# Mutations at the Interface of an Antibody Fv and a Bacterial CDGSH-Type Iron-Binding Protein

An exposed tryptophan stands out at this site, followed directly by a tyrosine and an isoleucine. Around this aromatic patch lie a histidine, a methionine and several charged residues. The target is a bacterial iron-binding zinc finger protein with a CDGSH-type domain; the binder is an antibody Fv with a heavy chain (HC) and a light chain (LC). Every structure and every effect on binding reported here was computed by a prediction model, not measured in a laboratory.

Target sequence: MAGQSPNPSATALTGPTTSTGKSSPARTRPLNAVTLTSATGVTIYDDRSRCAHSGNCTDNLASVFRMGTEPWIDARGAPVADVIRVVKTCPSGALSYTTEAGGEPEEGKRGPRVTVAVDAPYHTRGVQIVSGDGEPYDLRERQTLCRCGGSRNKPFCDGTHWYIGFKHQMGDANSKK

Starting design: VH: EVQLVESGGGLVQPGGSLRLSCAASEFTLSTYWMSWVRQAPGKGLEWVSVINPGGRTDYADSVKGRFTISRDSSKNTLYLQMNSLRAEDTAVYYCARNEGRPLFAYWGQGTLVTVSS VL: DIQMTQPPSPLFASVGDRVTITCRASQSIRSYLAWYQQKPGKAPKLLIYKASRLLSGVPSRFSGSGSETEFTLTISSLQPDDFATYYCQQNYSYPLTFGQGTKVEIK

A model of the two together, with the target as the first chain:
Amino acid sequence: MAGQSPNPSATALTGPTTSTGKSSPARTRPLNAVTLTSATGVTIYDDRSRCAHSGNCTDNLASVFRMGTEPWIDARGAPVADVIRVVKTCPSGALSYTTEAGGEPEEGKRGPRVTVAVDAPYHTRGVQIVSGDGEPYDLRERQTLCRCGGSRNKPFCDGTHWYIGFKHQMGDANSKK
Amino acid sequence: EVQLVESGGGLVQPGGSLRLSCAASEFTLSTYWMSWVRQAPGKGLEWVSVINPGGRTDYADSVKGRFTISRDSSKNTLYLQMNSLRAEDTAVYYCARNEGRPLFAYWGQGTLVTVSS
Amino acid sequence: DIQMTQPPSPLFASVGDRVTITCRASQSIRSYLAWYQQKPGKAPKLLIYKASRLLSGVPSRFSGSGSETEFTLTISSLQPDDFATYYCQQNYSYPLTFGQGTKVEIK
């Protein structure tokens, strides 16, 4: 036990910042319209510009995510647990939520990860994205990064993978879905 | 309520140009995928073009190279620039907001474009 | 491109009839199919998405079924307001494509 190497110097720990709350004024995208929808016990946030067009919300909880109705989100349309469950399936974080207990909790087993899903962008969780000149983008728990090369909002997915028919490679372990 | 109002249709000669506009209200147009869909008189529907929030565009093969979709976020307005018009471009042109896995829940009233000599 | 085929128009029916309209895709689209209603001089109106899911405000006499390549729209008891043209549309992939439409006319 005593043989573990010490952590890198403080210089190595100053690269990523998760605690400062600093915005990135030189590289910030304009904030998209974020629509708040409240109900007893949950508030849903909707950033339409980040939608990757998975359809998970309208397909799996139509009583809350209502095709063809405005406002299209009715947080009272299902039990809070179902709302939270379906919002968490939004791969880009275009949908997110808060409760009276606070924002989306970090799950204890979910260290930073990048998931390579079939026919999809890279899905990130708990990862700060930093531009080449060192400026961080807005921190979000879930984000999608362009994999297909076609996004006009790089580094982020804008849904282009879907309509150009981007395909995962056949026959490897990443094609299980 | 969500409204889409097309304008700019009319009579134009073959080879001519026309720009259609679609004014959106009650939502921020630039945060949605927006499409043009057309319907020739007495015929079915044909998807024409799409623009997404990142500014990526795509077109049906029948109009590619002749039509350009665009928007002006400050005016909350979608455009379709139509060049080198042909008789087969005669149609009612609708703008529509894409929803979910893209479907069209909101449509304008349409604007008629007639291409004839 | 995915071709969508609907039966020949018109389909003649009377108020109270059960009306079934079919739609066939040239390849599997899983369940990514929508149905629209259009009346003369009006824009299409989305009725059903994901093959069977009704939009809010659509009367329950409308239903949809099918998957893969074969789909149906059913009106269980035709009402006067239901005389219109019905289009299917796949949203499986771009380009988004529609059937040619099936017009329901009074017998």

Residues are numbered sequentially along each chain. In the starting model, HC Arg101, HC Pro102 and LC Tyr94 lay against target Trp162, while HC Trp33 and LC Tyr94 met target Tyr163. HC Arg97 formed a salt bridge with target Glu70, and LC Lys50 formed one with target Asp59. The starting design was the first running best.

## Trial 1: HC Gly100Ser

HC Gly100Ser, in CDR-H3, ranked worse, and the starting design remained the running best. Gly100 had used its backbone to hydrogen-bond target His53; Ser100 bonded to target Thr58 instead. Nearby, HC Arg101 left target Trp162 and formed a salt bridge with target Asp59. Losing the link to His53 may have cost more than the new polar contacts returned.

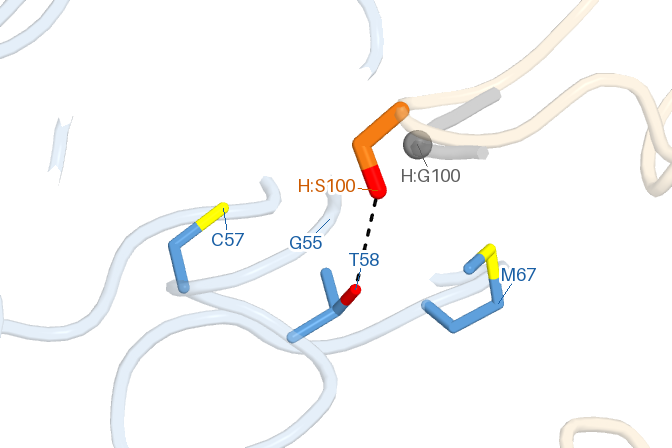
HC Gly100Ser beside target Gly55, Cys57, Thr58 and Met67, with the old side chain gray, the new one orange and the target's residues blue. These views use one predicted model apiece and draw its polar contacts as dashes; the description keeps to bonds found in a majority of the models.

## Trial 2: HC Gly55Trp and LC Leu55Arg/Asn91Phe

HC Gly55Trp (CDR-H2), LC Leu55Arg (CDR-L2) and LC Asn91Phe (CDR-L3) together came out far behind in the prediction, so the running best was unchanged. The model could not place the variant reliably, leaving no new contacts to read. Before the change, HC Gly55 made a backbone hydrogen bond to target Arg152, LC Leu55 touched target Met67, and LC Asn91 only grazed target Trp162. Putting a charged arginine where leucine had met nonpolar Met67 was plausibly unfavorable, but the three effects cannot be separated.

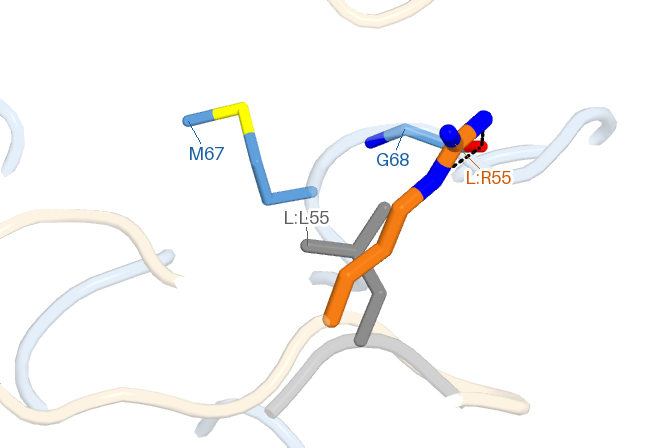
LC Leu55Arg near target Met67 and Gly68.

## Trial 3: HC Arg101Lys/Pro102Tyr and LC Tyr94Trp

With HC Arg101Lys/Pro102Tyr in CDR-H3 and LC Tyr94Trp in CDR-L3, the design was far less likely to bind, by the model, and was not carried forward. All three original residues lay against target Trp162, and LC Tyr94 also reached target Tyr163. No trustworthy arrangement emerged for their replacements. Added bulk at two of these neighboring positions may have crowded the aromatic patch, though no single mutation can be blamed.

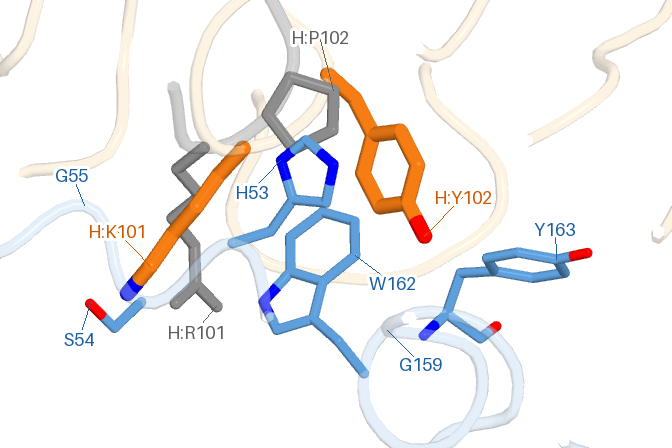
HC Arg101Lys/Pro102Tyr laid onto the earlier design's pose, near target His53, Ser54, Gly55, Gly159, Trp162 and Tyr163.

## Trial 4: HC Asn52Lys

HC Asn52Lys, in CDR-H2, left the prediction about level, and the running best was kept. Asn52 had hydrogen-bonded target Asp158; Lys52 bonded to target Thr160 and lay along target Tyr163. HC Trp33 lost its hydrogen bond to target His53, while HC Pro102 gained contact with His53 and LC Leu46 with target Met67. These gains and losses probably offset one another.

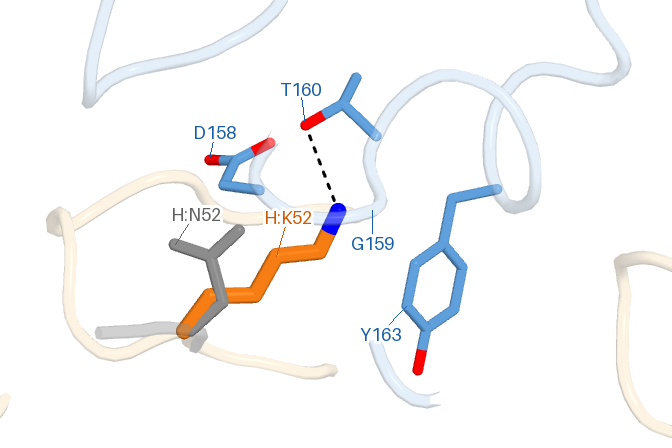
HC Asn52Lys among target Asp158, Gly159, Thr160 and Tyr163.

## Trial 5: HC Glu99Ile and LC Asn91Phe/Tyr94Leu

The modelled interface deteriorated sharply with HC Glu99Ile (CDR-H3) and LC Asn91Phe/Tyr94Leu (CDR-L3), and the starting design stayed in place. HC Glu99 had rested on target Met67, LC Tyr94 on target Trp162 and Tyr163, and LC Asn91 had only light contact with Trp162. The variant's binding position was too uncertain to interpret. The old contacts alone do not explain so large a drop or show which mutation mattered most.

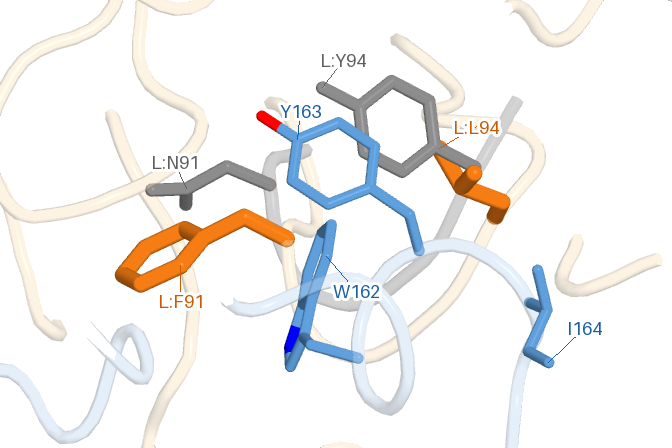
LC Tyr94Leu/Asn91Phe near target Trp162, Tyr163 and Ile164.

## Trial 6: HC Tyr32Leu/Thr57Gly and LC Tyr32Ile

HC Tyr32Leu (CDR-H1), HC Thr57Gly (CDR-H2) and LC Tyr32Ile (CDR-L1) ranked far worse as a group; the running best did not change. HC Tyr32 had covered target Arg48. The other two were marginal, HC Thr57 near target Tyr163 and LC Tyr32 near target Asp59. No dependable model of the changed interface was available, and such modest starting contacts do not account for the size of the loss.

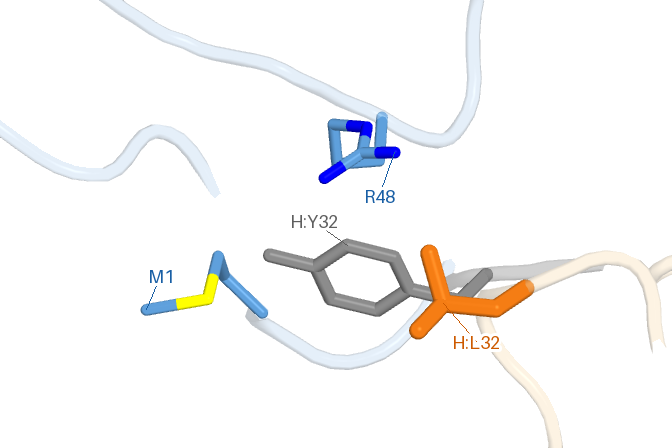
HC Tyr32Leu near target Met1 and Arg48.

## Trial 7: HC Trp33Leu

HC Trp33Leu, in CDR-H1, came out ahead in the prediction and became the new running best. Leu33 kept contact with target His53 and Tyr163, but gave up tryptophan's hydrogen bond to His53 and its contact with target Gly159. Around it, HC Asn52 gained hydrogen bonds to target Thr160 and Tyr163, and the backbone of HC Arg56 gained one to Tyr163. The smaller side chain may have given these neighbors room to settle closer.

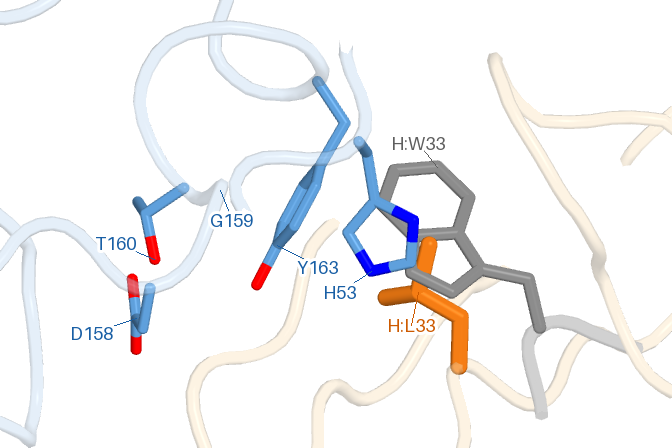
HC Trp33Leu near target His53, Asp158, Gly159, Thr160 and Tyr163.

## Trial 8: HC Asn52Ser/Arg56Ala/Glu99Ile

Relative to the Leu33 design, HC Asn52Ser/Arg56Ala in CDR-H2 with Glu99Ile in CDR-H3 ranked far worse and was set aside. Asn52 had bonded to target Asp158, Thr160 and Tyr163. Arg56 had spread over target Gly150, Arg152, Thr160 and Tyr163, while Glu99 touched target Met67 and bonded to the backbone of target Gly68, despite lying near like-charged target Glu70. The variant could not be positioned with confidence. Shorter side chains at 52 and 56 probably gave up reach, but the shares of the loss remain unknown.

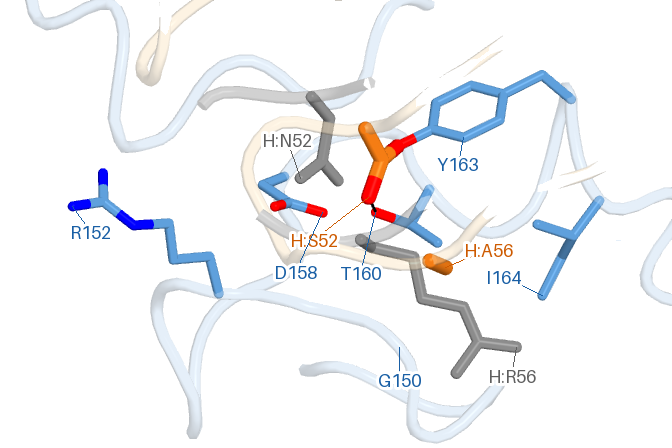
HC Arg56Ala/Asn52Ser near target Gly150, Arg152, Asp158, Thr160, Tyr163 and Ile164.

## Trial 9: HC Gly54Tyr/Asp58Ile and LC Tyr94Val

HC Gly54Tyr/Asp58Ile (CDR-H2) with LC Tyr94Val (CDR-L3) was more likely to bind, by the model, and replaced the Leu33 design as the running best. Gly54 had made only slight contact with target Arg152 and Asp158. Tyr54 covered both, along with target Ser49 and Asn153, and hydrogen-bonded the backbone of Ser49. HC Ile58 stayed against target Tyr163, and LC Val94 touched both Trp162 and Tyr163. The hydrogen bonds gained around Leu33 in Trial 7 disappeared. Tyr54's larger contact area may have outweighed that loss, although the three mutations were not tested apart.

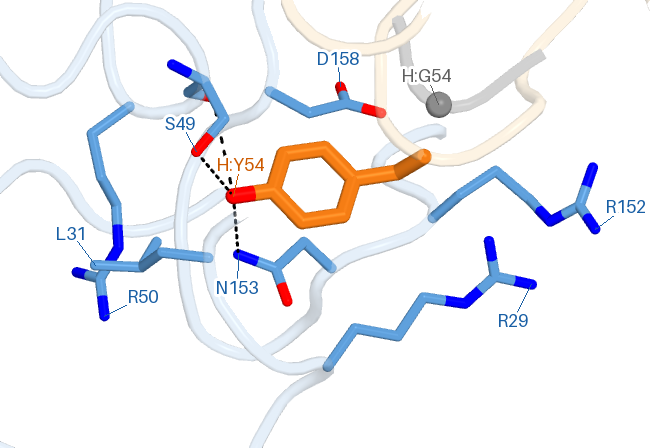
HC Gly54Tyr near target Arg29, Leu31, Ser49, Arg50, Arg152, Asn153 and Asp158.

## Trial 10: HC Gly100Ser/Pro102Ser and LC Ser93Asp

Adding HC Gly100Ser/Pro102Ser (CDR-H3) and LC Ser93Asp (CDR-L3) ranked worse, so the Trial 9 design was retained. Gly100's backbone hydrogen bond to target His53 vanished, and Ser100 merely skirted that residue. Pro102 had touched target His53, Trp162 and Tyr163; Ser102 instead hydrogen-bonded Tyr163. LC Asp93 formed a salt bridge with target Lys167, yet HC Glu99 lost its bond to the backbone of target Gly68, and LC Leu46 lost target Met67. The new salt bridge apparently did not compensate for the losses elsewhere.

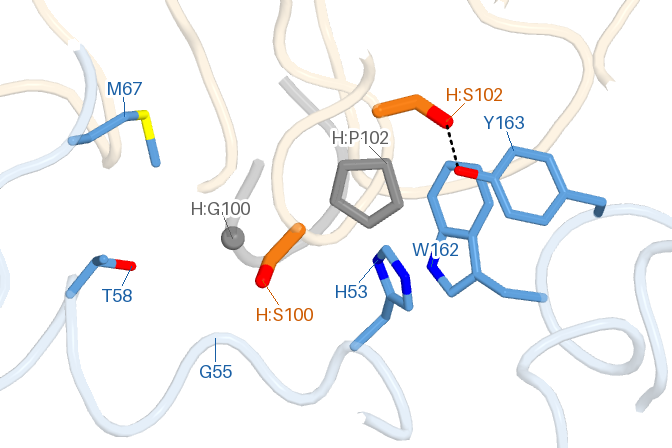
HC Gly100Ser/Pro102Ser near target His53, Gly55, Thr58, Met67, Trp162 and Tyr163.

## Trial 11: HC Asn98Asp/Gly100Ser/Pro102Ser

HC Asn98Asp/Gly100Ser/Pro102Ser, all in CDR-H3, improved the modelled interface over the Trial 9 design and was carried forward. Asn98 had no lasting contact with the target, whereas Asp98 hydrogen-bonded target Tyr163. Ser100 now bonded to target His53, and Ser102 touched target Trp162 while its backbone bonded to Tyr163. HC Ile58 also reached target Ile164. On the debit side, HC Asn52 and HC Glu99 each lost a hydrogen bond to the target's backbone, and HC Arg56 came near like-charged target Arg152. The same two serines had ranked worse alongside LC Asp93, so Asp98's added polar contact may have helped here.

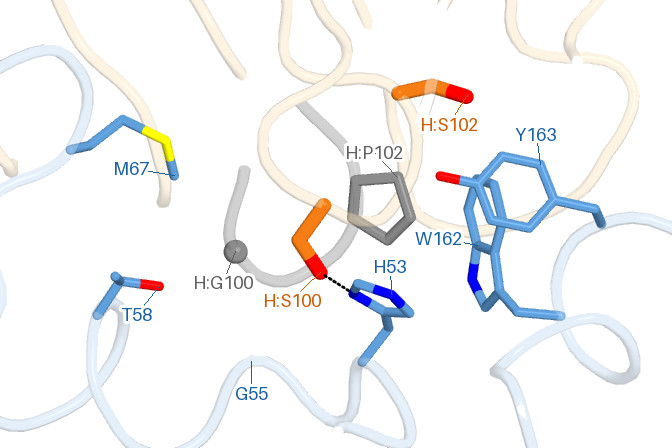
HC Pro102Ser/Gly100Ser near target His53, Gly55, Thr58, Met67, Trp162 and Tyr163.

## Trial 12: HC Ser100Tyr/Arg101Phe and LC Tyr32Pro

HC Ser100Tyr/Arg101Phe (CDR-H3) and LC Tyr32Pro (CDR-L1) fell far behind in the prediction, leaving the Trial 11 design as the running best. Tyr100 touched target His53, Ser54, Gly55 and Met67 and bonded to the backbone of Ser54 and Gly55. Phe101 met His53, Ser54 and target Trp162, but Arg101's backbone hydrogen bond to Tyr163 was gone. HC Ile58 lost target Ile164, and LC Tyr49 lost its bond to the backbone of target Thr58. LC Pro32 gave up an already slight contact with Asp59. The many new contacts do not explain the large decline.

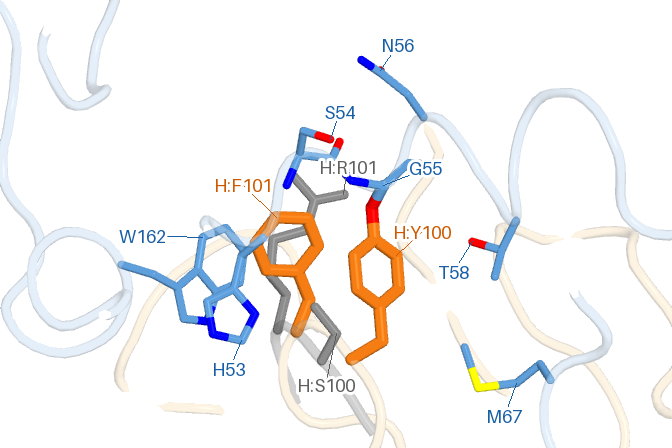
HC Ser100Tyr/Arg101Phe near target His53, Ser54, Gly55, Asn56, Thr58, Met67 and Trp162.

## Trial 13: HC Tyr32Gly

HC Tyr32Gly, in CDR-H1, made essentially no difference to the ranking and was not adopted. Tyr32 had covered target Arg48; Gly32, with no side chain to do so, kept no lasting contact. That single contact therefore seems to have contributed little to the prediction.

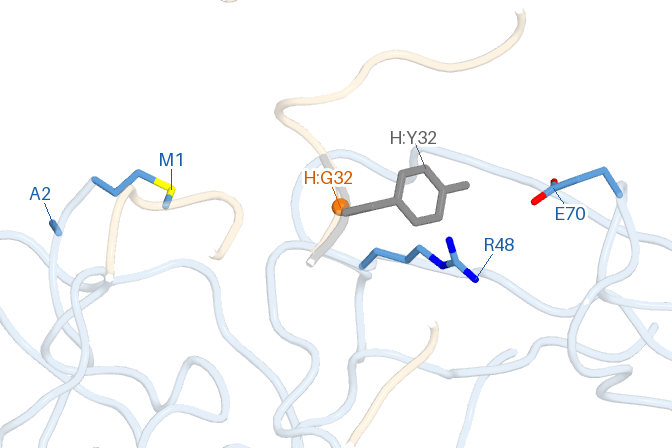
HC Tyr32Gly near target Met1, Ala2, Arg48 and Glu70.

## Trial 14: LC Tyr32Arg/Tyr92Phe/Ser93Asn

LC Tyr32Arg in CDR-L1, with Tyr92Phe/Ser93Asn in CDR-L3, ranked about level with the running best, which was kept. Arg32 formed a salt bridge with target Asp59, but LC Lys50 lost its own to the same residue. Phe92 stayed at the edge of target Trp162, as Tyr92 had, and Asn93 hydrogen-bonded target Lys167. Exchanging one positive partner of Asp59 for another probably brought little net gain.

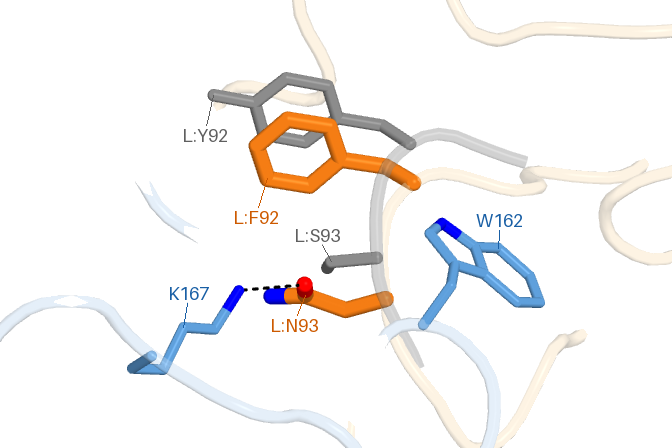
LC Ser93Asn/Tyr92Phe near target Trp162 and Lys167.

## Overall Best Design

The best design was the one from Trial 11, predicted to be far better than the start. It combined HC Trp33Leu/Gly54Tyr/Asp58Ile/Asn98Asp/Gly100Ser/Pro102Ser with LC Tyr94Val.

Final design: VH: EVQLVESGGGLVQPGGSLRLSCAASEFTLSTYLMSWVRQAPGKGLEWVSVINPYGRTIYADSVKGRFTISRDSSKNTLYLQMNSLRAEDTAVYYCARDESRSLFAYWGQGTLVTVSS VL: DIQMTQPPSPLFASVGDRVTITCRASQSIRSYLAWYQQKPGKAPKLLIYKASRLLSGVPSRFSGSGSETEFTLTISSLQPDDFATYYCQQNYSVPLTFGQGTKVEIK

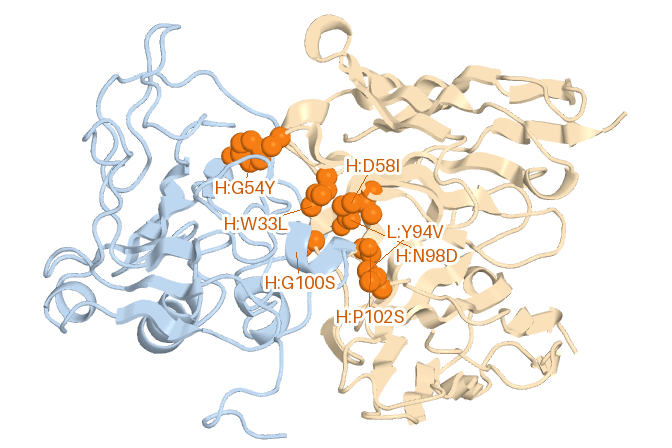
The whole final complex, with the target pale blue, the binder pale orange and the side chains that differ from the start shown as orange spheres.

## What This Target Wants from a Binder

The predictions favored a nonpolar side chain of moderate size at HC 33, against target His53 and Tyr163; leucine's advantage there was tested alone. They also favored a broad, polar-capable aromatic at HC 54, facing target Arg152, Asn153 and Asp158, and nonpolar residues at HC 58 and LC 94 beside the aromatic patch. Those three arrived together, so their individual value is uncertain.

In CDR-H3, aspartate at HC 98 and serines at HC 100 and 102 succeeded as a set. Serine at 100 ranked worse alone, and both serines did so in another combination, so neither is a safe choice by itself. Keeping a hydrogen bond from HC 100 to target His53 accompanied the better results.

Several original contacts persisted in the best model: HC Arg97 with target Glu70, LC Lys50 with target Asp59, and LC Leu55 with target Met67. Preserving these matches of charge and polarity is a sensible default, though the first was never tested by mutation. HC 32 tolerated glycine, and HC 52 tolerated lysine in the starting design.

The predictions counsel caution with isoleucine at HC 99, phenylalanine at LC 91, and lysine or phenylalanine at HC 101. Each appeared only in combinations that ranked far worse, so the warning belongs to those combinations and not to any one residue.